Designing a minibinder against a Ubiquitin Mut7-C domain-containing protein

A tryptophan on a strand, with a phenylalanine and leucines for neighbours, marks the site considered here on a Ubiquitin Mut7-C domain-containing protein from Pseudomonadota. The binder is a 94-residue minibinder that lays its first helix and first strand against this patch. Nobody has measured binding here; all structures and outcomes are computed predictions.

Target sequence: MKITFKLFAGLSEFLPAGAVRNAITLEVPESCSLNDLIDQHRIPRDQVHLVLINGTSRQESERDDPILNGGDAVAMWPPVAGG

Starting binder: GPAPLSESDIMTILLGVLYQGAEEEEPPEVVKLAKELAKAILKKVGGKSLNLEPNKISFGENGEFTISIDELMNAKSTKDKKKLLRKLIKEAKQ

Predicted starting complex, target first:
């Protein structure tokens, strides 16, 4: 399945070559989880704070669940000052 | 399941676009304005929906409040970031 993967702030350094405007299109297995995406890009899990799927936030407890679908847009931010 | 955005979530989104890398700490004065903007956005349109396009962030079910990503990224200096955030706060309170 194809997904759009977006990384912001300091996480953008983990995007592979070919990324444009903080985003890249990935071909992933249908079983791919949020934690699979994080690990595949060598992002330390504790550096991922906010995760959106299609503009809505998802809890850390869902990151191993099969919640991704083809056409989904996934965006991630690190922790920021002020909480 | 899907959850609405909190004030902290919106502040994280804004600061993450304003500061594109780990090179700079977010100055406290910019963080304060980003929090004020996040609060104003929540009051205006709520946290139910965000649409993240390549060039803009749209808040609200019908995009009632929209911010240019290019404008955020192009505000390079602390002075420019503060100026932009004050402008956006004024717009969000209208």
């Amino acid at each position: 399945m194809k997904i759009t993967f977006k990384l912001f702030a300091g996480l953008s350094e983990f995007l592979p070559a070919g990324a444009v405007r903080n985003a890249i299109t990935l071909e992933v297995p249908e079983s791919c989880s949020l934690n699979d995406l994080i690990d595949q890009h060598r992002i330390p899990r504790d550096q991922v704070h906010l995760v959106l799927i299609n503009g809505t936030s998802r809890q850390e407890s869902e990151r191993d669940d099969p919640i991704l679908n083809g056409g989904d847009a996934v965006a991630m931010w690190p922790p920021v000052a002020g909480g | 399941g899907p959850a609405p955005l909190s004030e902290s979530d919106i502040m994280t989104i804004l600061l993450g676009v304003l500061y594109q890398g780990a090179e700079e700490e977010e100055p406290p004065e910019v963080v304060k304005l980003a929090k004020e903007l996040a609060k104003a956005i929540l009051k205006k349109v709520g946290g139910k929906s965000l649409n993240l396009e390549p060039n803009k962030i749209s808040f609200g079910e019908n995009g009632e409040f929209t911010i240019s990503i290019d404008e955020l990224m192009n505000a390079k200096s602390t002075k420019d970031k503060k100026k932009l955030l004050r402008k956006l706060i004024k717009e969000a309170k209208q």

Each round edits the reference, meaning the best design so far, and edits carry forward only when the variant replaces it. Edited residues always belong to the binder, and the target's residues are marked as such.

1. Problem: I13 in the first helix rests on target L50 and W77, with a backbone hydrogen bond to the latter. V31 in the second helix meets target A81, and binder L50 in the first strand meets target G55. What does I13->H + V31->S + L50->F do? Solution: Predicted binding is greatly reduced, and the variant cannot be placed reliably. A polar histidine may suit the hydrophobic patch poorly, but any of the edits could be responsible.

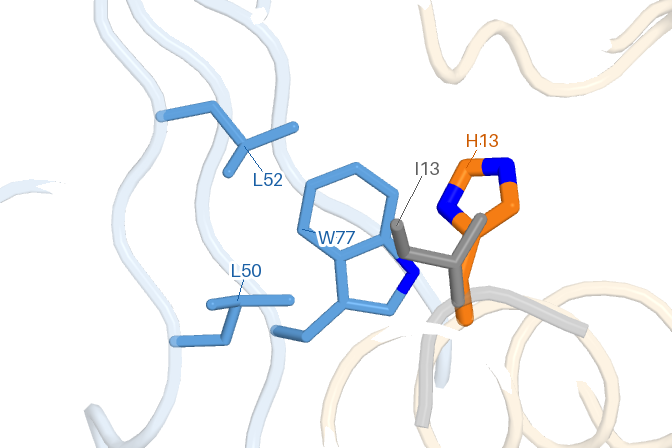
I13->H, laid onto the earlier pose near target L50, L52 and W77, with the old side chain gray, the new one orange and target residues blue. Only one of the repeated predictions is pictured each time, with dashes for its possible hydrogen bonds; only those that persist from model to model count as bonds in the text.

2. Problem: P54, in a loop, only grazes target R21. How does P54->D fare? Solution: It outperforms in silico and becomes the reference. Aspartate also just grazes the arginine, so contacts do not explain the gain. Its negative charge could help, but so could simply freeing the loop from proline's rigid ring.

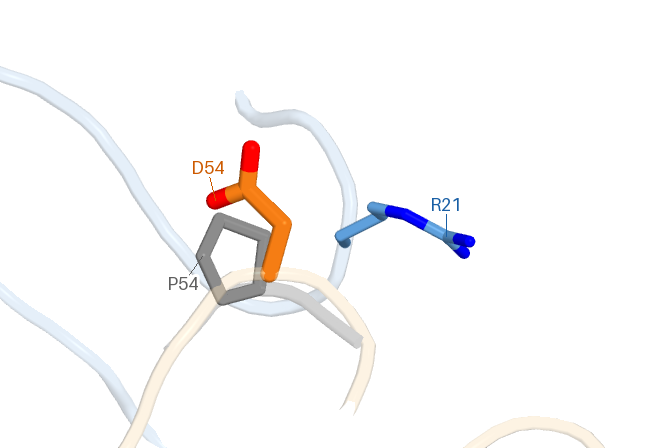
P54->D beside target R21.

3. Problem: D9 in the first helix lies against target L50. What follows from D9->G? Solution: Predicted affinity is lower. Glycine hardly reaches that leucine, and binder L50 loses its hold on target L52 and G55, although binder E26 gains target A81. Removing the side chain probably costs both packing and helix stability.

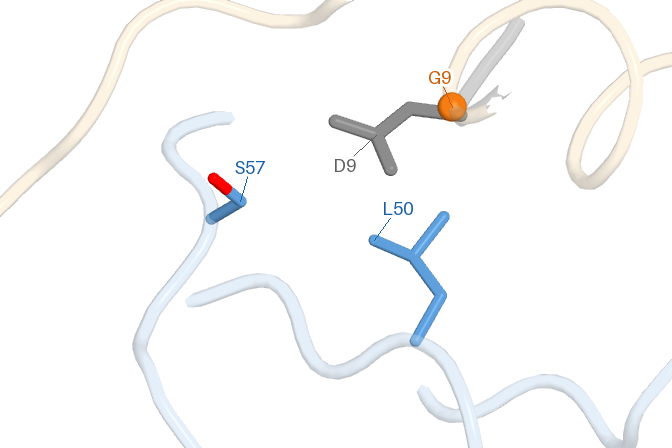
D9->G with target L50 and S57.

4. Problem: V17 in the first helix contacts target F8, while loop residue S49 brushes target G55 and T56. What about V17->F + S49->K? Solution: Predicted binding is essentially unchanged, so the reference stays. F17 still meets target F8 and K49 skims target N54 through T56, but backbone hydrogen bonds to target W77 and A9 disappear. Both edits may be neutral, or their effects may cancel.

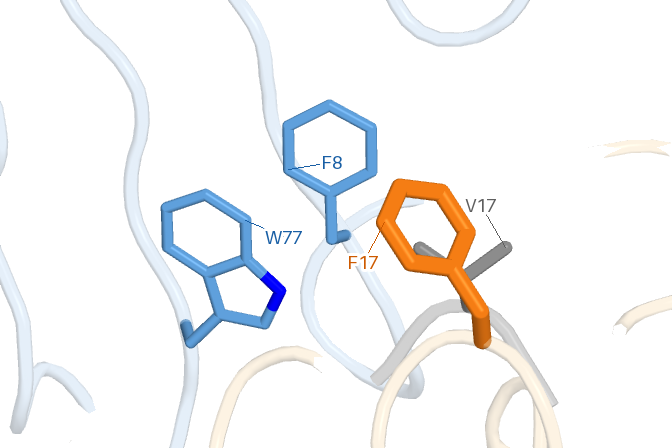
V17->F with target F8 and W77.

5. Problem: Neither P4 in the opening loop nor N51 in the first strand touches the target consistently. Does P4->G + N51->Y matter? Solution: The pair is predicted to impair binding severely. G4 has no lasting contact, Y51 only brushes target G55, and backbone bonds to target S57, A9 and G55 vanish. These positions may influence how the contacting segments sit.

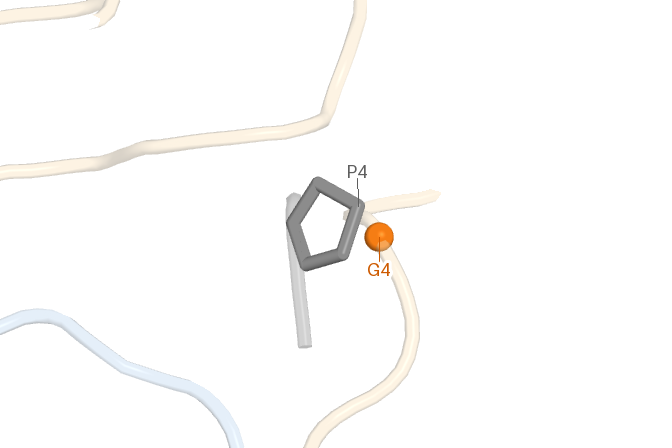
P4->G, with no target residue near enough to draw.

6. Problem: D9 leans on target L50, while loop residues K48 and D54 lightly touch target T56 and R21, respectively. What comes of D9->Q + K48->S + D54->Q? Solution: The variant underperforms in silico. Q9 keeps the leucine contact, S48 has no regular partner, and Q54 grazes target K6. Such small shifts explain little, though the removal of charged side chains may contribute.

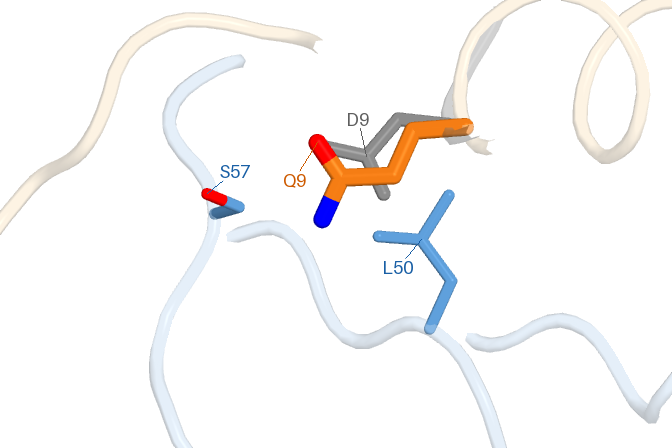
D9->Q near target L50 and S57.

7. Problem: S49 sits at the fringe of target G55 and T56, and I69 in the third helix has no stable contact. Where does S49->K + I69->M lead? Solution: Predicted binding is improved, and both edits carry forward. K49 brushes target N54 and G55, M69 just reaches target F8, and binder N55 settles against target R21. Longer, flexible side chains may fit the rim better, but this round cannot divide the credit.

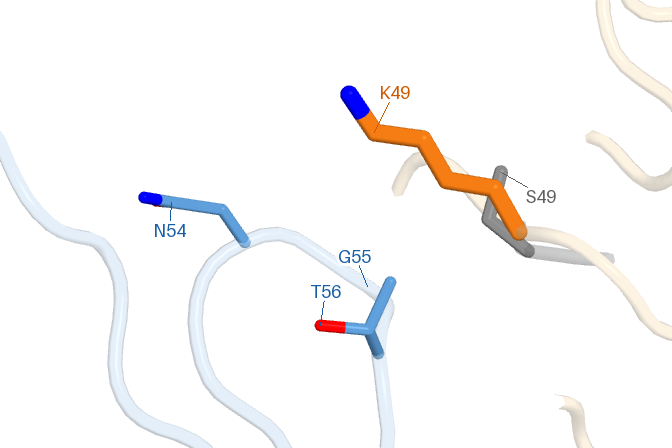
S49->K alongside target N54, G55 and T56.

8. Problem: P4, N51 and the fourth helix's T78 all lack persistent target contacts. What is the effect of P4->G + N51->Y + T78->I? Solution: Predicted affinity is higher, making this the reference. The G4 backbone hydrogen-bonds to target S57, while Y51 and I78 stay unengaged. Binder K49 now presses on target G55, and binder N55 releases target R21. The contrast with round 5 suggests that context matters, whether through I78 or the inherited K49 and M69.

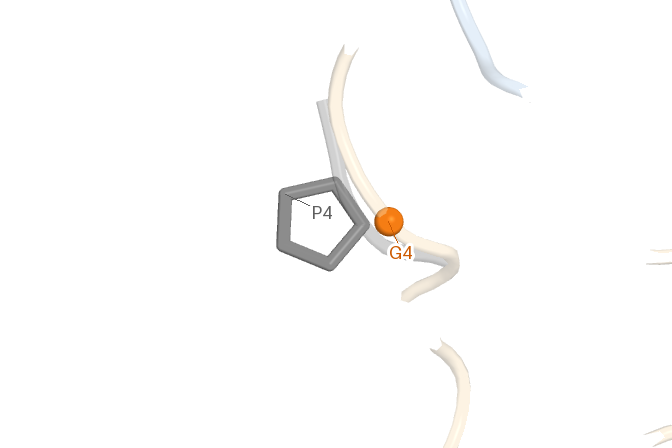
P4->G, with no target residue within drawing range.

9. Problem: The backbone of terminal G1 bonds to target E62, D54 grazes target R21, and M73 in the third helix grazes target N22. How does G1->Q + D54->P + M73->I compare? Solution: It underperforms by a wide margin in silico. Q1 loses its partner, and contacts with target S57, L52 and G55 are lost elsewhere. The P54 backbone bonds to target R21, which I73 brushes. A disturbed terminus and the restored proline are both plausible causes.

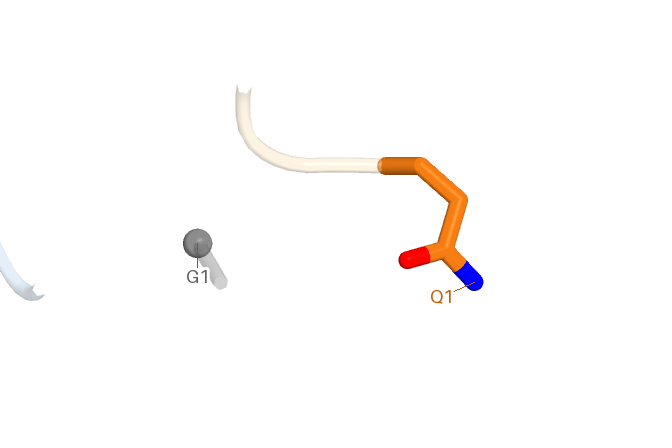
G1->Q, with the old binder laid onto the new pose and no target residue close enough to show.

10. Problem: K49 rests against target G55. What happens with the reversion K49->S alone? Solution: Predicted affinity is much lower. Serine makes no lasting contact, binder L5 and L50 both leave target L52, and the strand's backbone bond to target G55 breaks. This isolates the value of lysine in the present design, where its long side chain probably steadies the adjoining strand against the target.

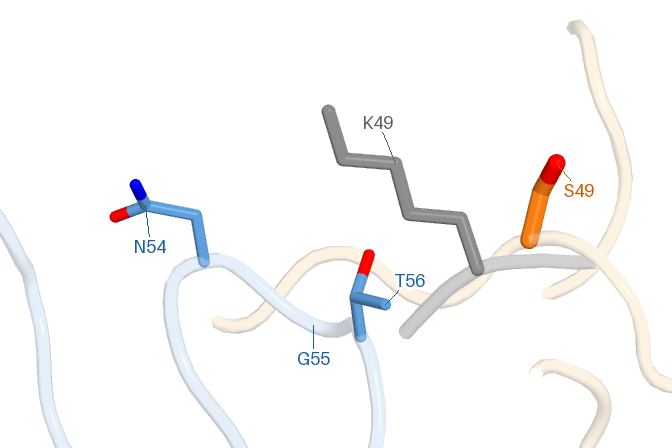
K49->S alongside target N54, G55 and T56.

11. Problem: Loop residue A22 skims target G10 and E13, binder L50 contacts target L52 and bonds to target G55, and D70 in the third helix forms a salt bridge with target R21. What does A22->I + L50->F + D70->F bring? Solution: Predicted binding is sharply reduced. I22 grazes target A9 and G10, F50 keeps the packing without the backbone bond, and F70 offers no salt bridge. Binder Q20 gains contacts while the opening loop loses its hold. The lost polar pairings may dominate, though no edit is isolated.

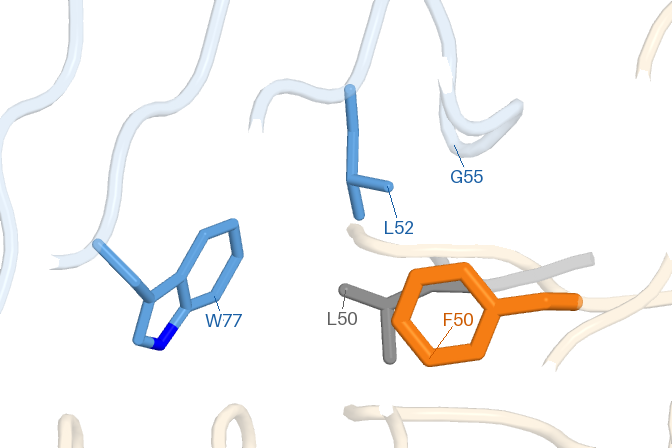
L50->F with target L52, G55 and W77.

12. Problem: E25, in a loop, lies on target A81. How does the design respond to E25->I? Solution: The edit is predicted to impair binding greatly. Isoleucine fails to keep the contact, and binder L5 and K49 slip from target L52 and G55, despite new packing at target T56 and F8. Glutamate's reach or charge may position this loop in a way a branched hydrophobic residue cannot.

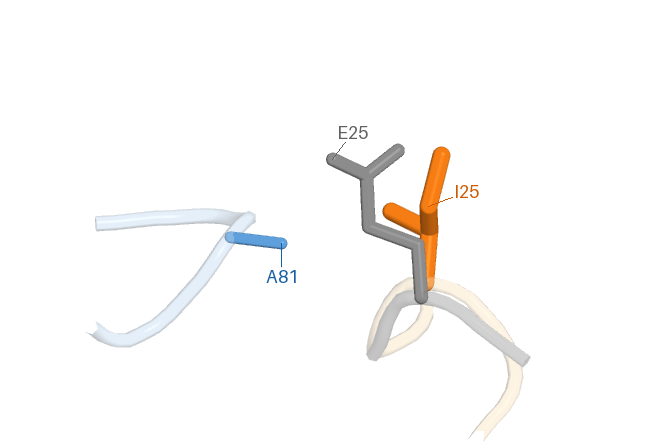
E25->I next to target A81.

13. Problem: D54 makes only glancing contact with target R21. What would D54->M change? Solution: Predicted binding is about the same, and the reference keeps aspartate. M54 lies along the arginine and bonds to it through the backbone, and binder M73 joins in. Negative charge is apparently dispensable here, perhaps because packing replaces it, and added contacts need not mean a better design.

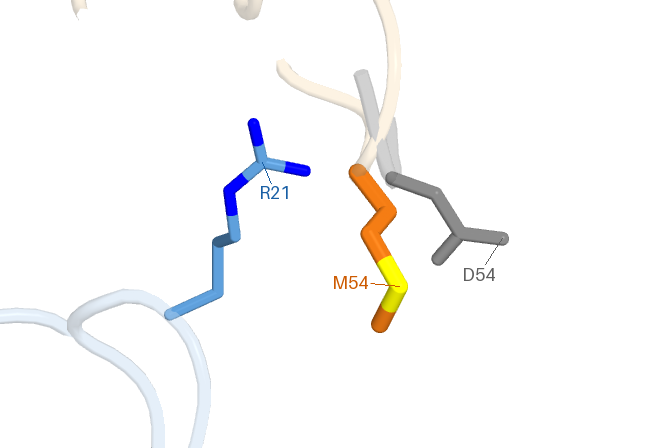
D54->M beside target R21.

14. Problem: Binder L50 nestles against target L52 and G55, pairing backbones with the glycine. What results from L50->R? Solution: Predicted affinity is far lower. Arginine still reaches target L52 but loses G55, and the opening loop gives up contacts with target E62, R58 and S57. A long, charged side chain probably fits badly beside the hydrophobic patch and displaces the strand.

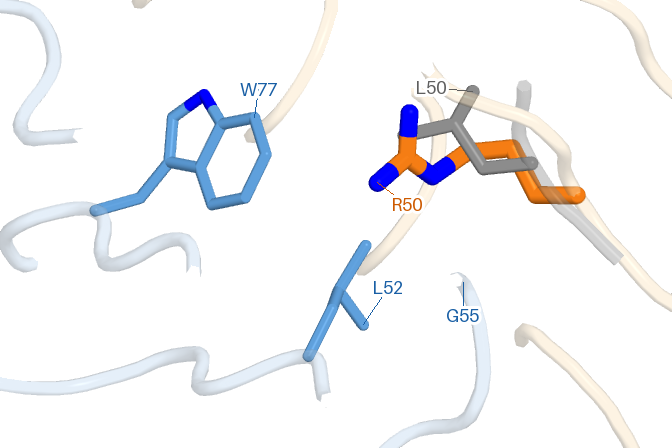
L50->R with target L52, G55 and W77.

15. Problem: I13 sits on target L50 and W77, and loop residue Y19 brushes target A9. How does I13->L + Y19->L turn out? Solution: The variant underperforms heavily in silico, and no dependable bound arrangement emerges. Together with round 1, this suggests that isoleucine's shape matters as well as its hydrophobicity, although neither round changes position 13 alone.

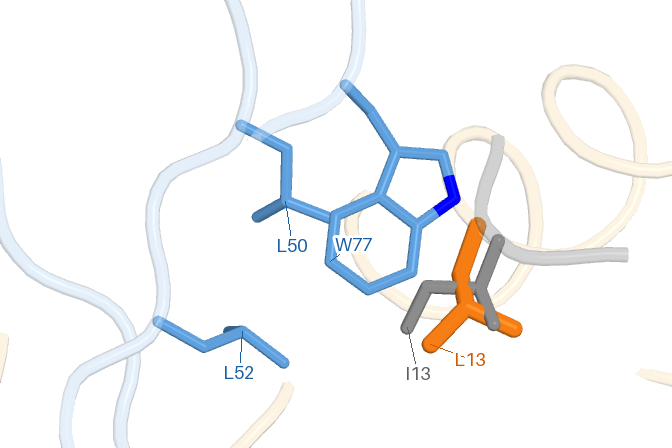
I13->L, laid onto the earlier pose near target L50, L52 and W77.

16. Problem: Y19 grazes target A9, A22 grazes target G10 and E13, and K49 leans on target G55. What should we expect of Y19->F + A22->D + K49->A? Solution: Predicted binding is strongly reduced. F19 and A49 touch only lightly, D22 disengages, and backbone bonds to target S57 and A9 go, despite some new packing elsewhere. Shortening the lysine is a likely contributor, given round 10, but the other edits may add to it.

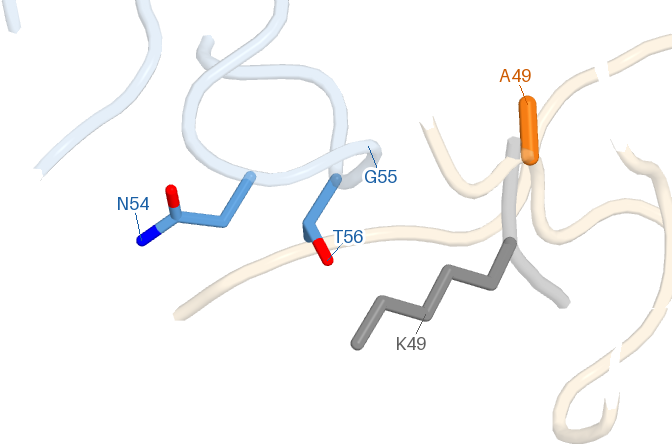
K49->A alongside target N54, G55 and T56.

17. Problem: E25 contacts target A81, and K48 just reaches target T56. What does shortening both, with E25->D + K48->A, do? Solution: Much lower affinity is predicted. Neither new residue holds a contact, and binder L5 leaves target L52. Since aspartate keeps the charge, length may be what counts at position 25, though the loss of K48 could also be responsible.

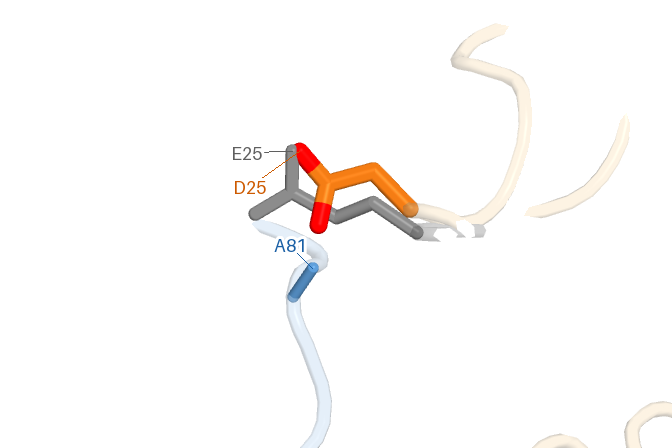
E25->D next to target A81.

The best design overall is the reference from round 8, which carries P4->G + S49->K + N51->Y + P54->D + I69->M + T78->I. It far outperforms the start in silico, and its interface is modelled with confidence.

Final binder: GPAGLSESDIMTILLGVLYQGAEEEEPPEVVKLAKELAKAILKKVGGKKLYLEDNKISFGENGEFTISMDELMNAKSIKDKKKLLRKLIKEAKQ

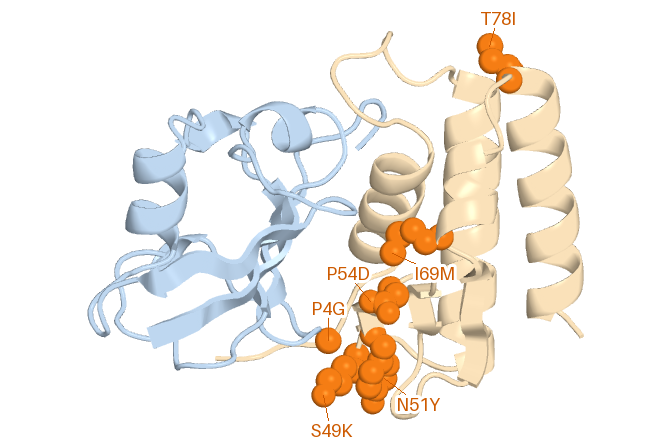
The whole final complex, with the target pale blue, the binder pale orange and side chains that differ from the start as orange spheres.

What does this target want from a binder? The predictions favor a helix that covers target F8, L50, W77 and V80 with compact, largely nonpolar side chains, here T12, I13, L15 and V17, with D9 at the edge. Around it, they favor backbone hydrogen bonds: the opening loop to target S57 and E62, binder G16 and G21 to target A9, and the first strand to target G55 and K6. Binder D70 adds a salt bridge to target R21, although its worth is never tested alone.

The clearest side-chain preferences are a long lysine at binder position 49, a hydrophobic leucine at 50 and a glutamate at 25, while 54 accepts aspartate or methionine. The predictions argue against glycine at 9, isoleucine at 25, serine at 49, arginine at 50 and proline at 54, and, less certainly, against replacing I13.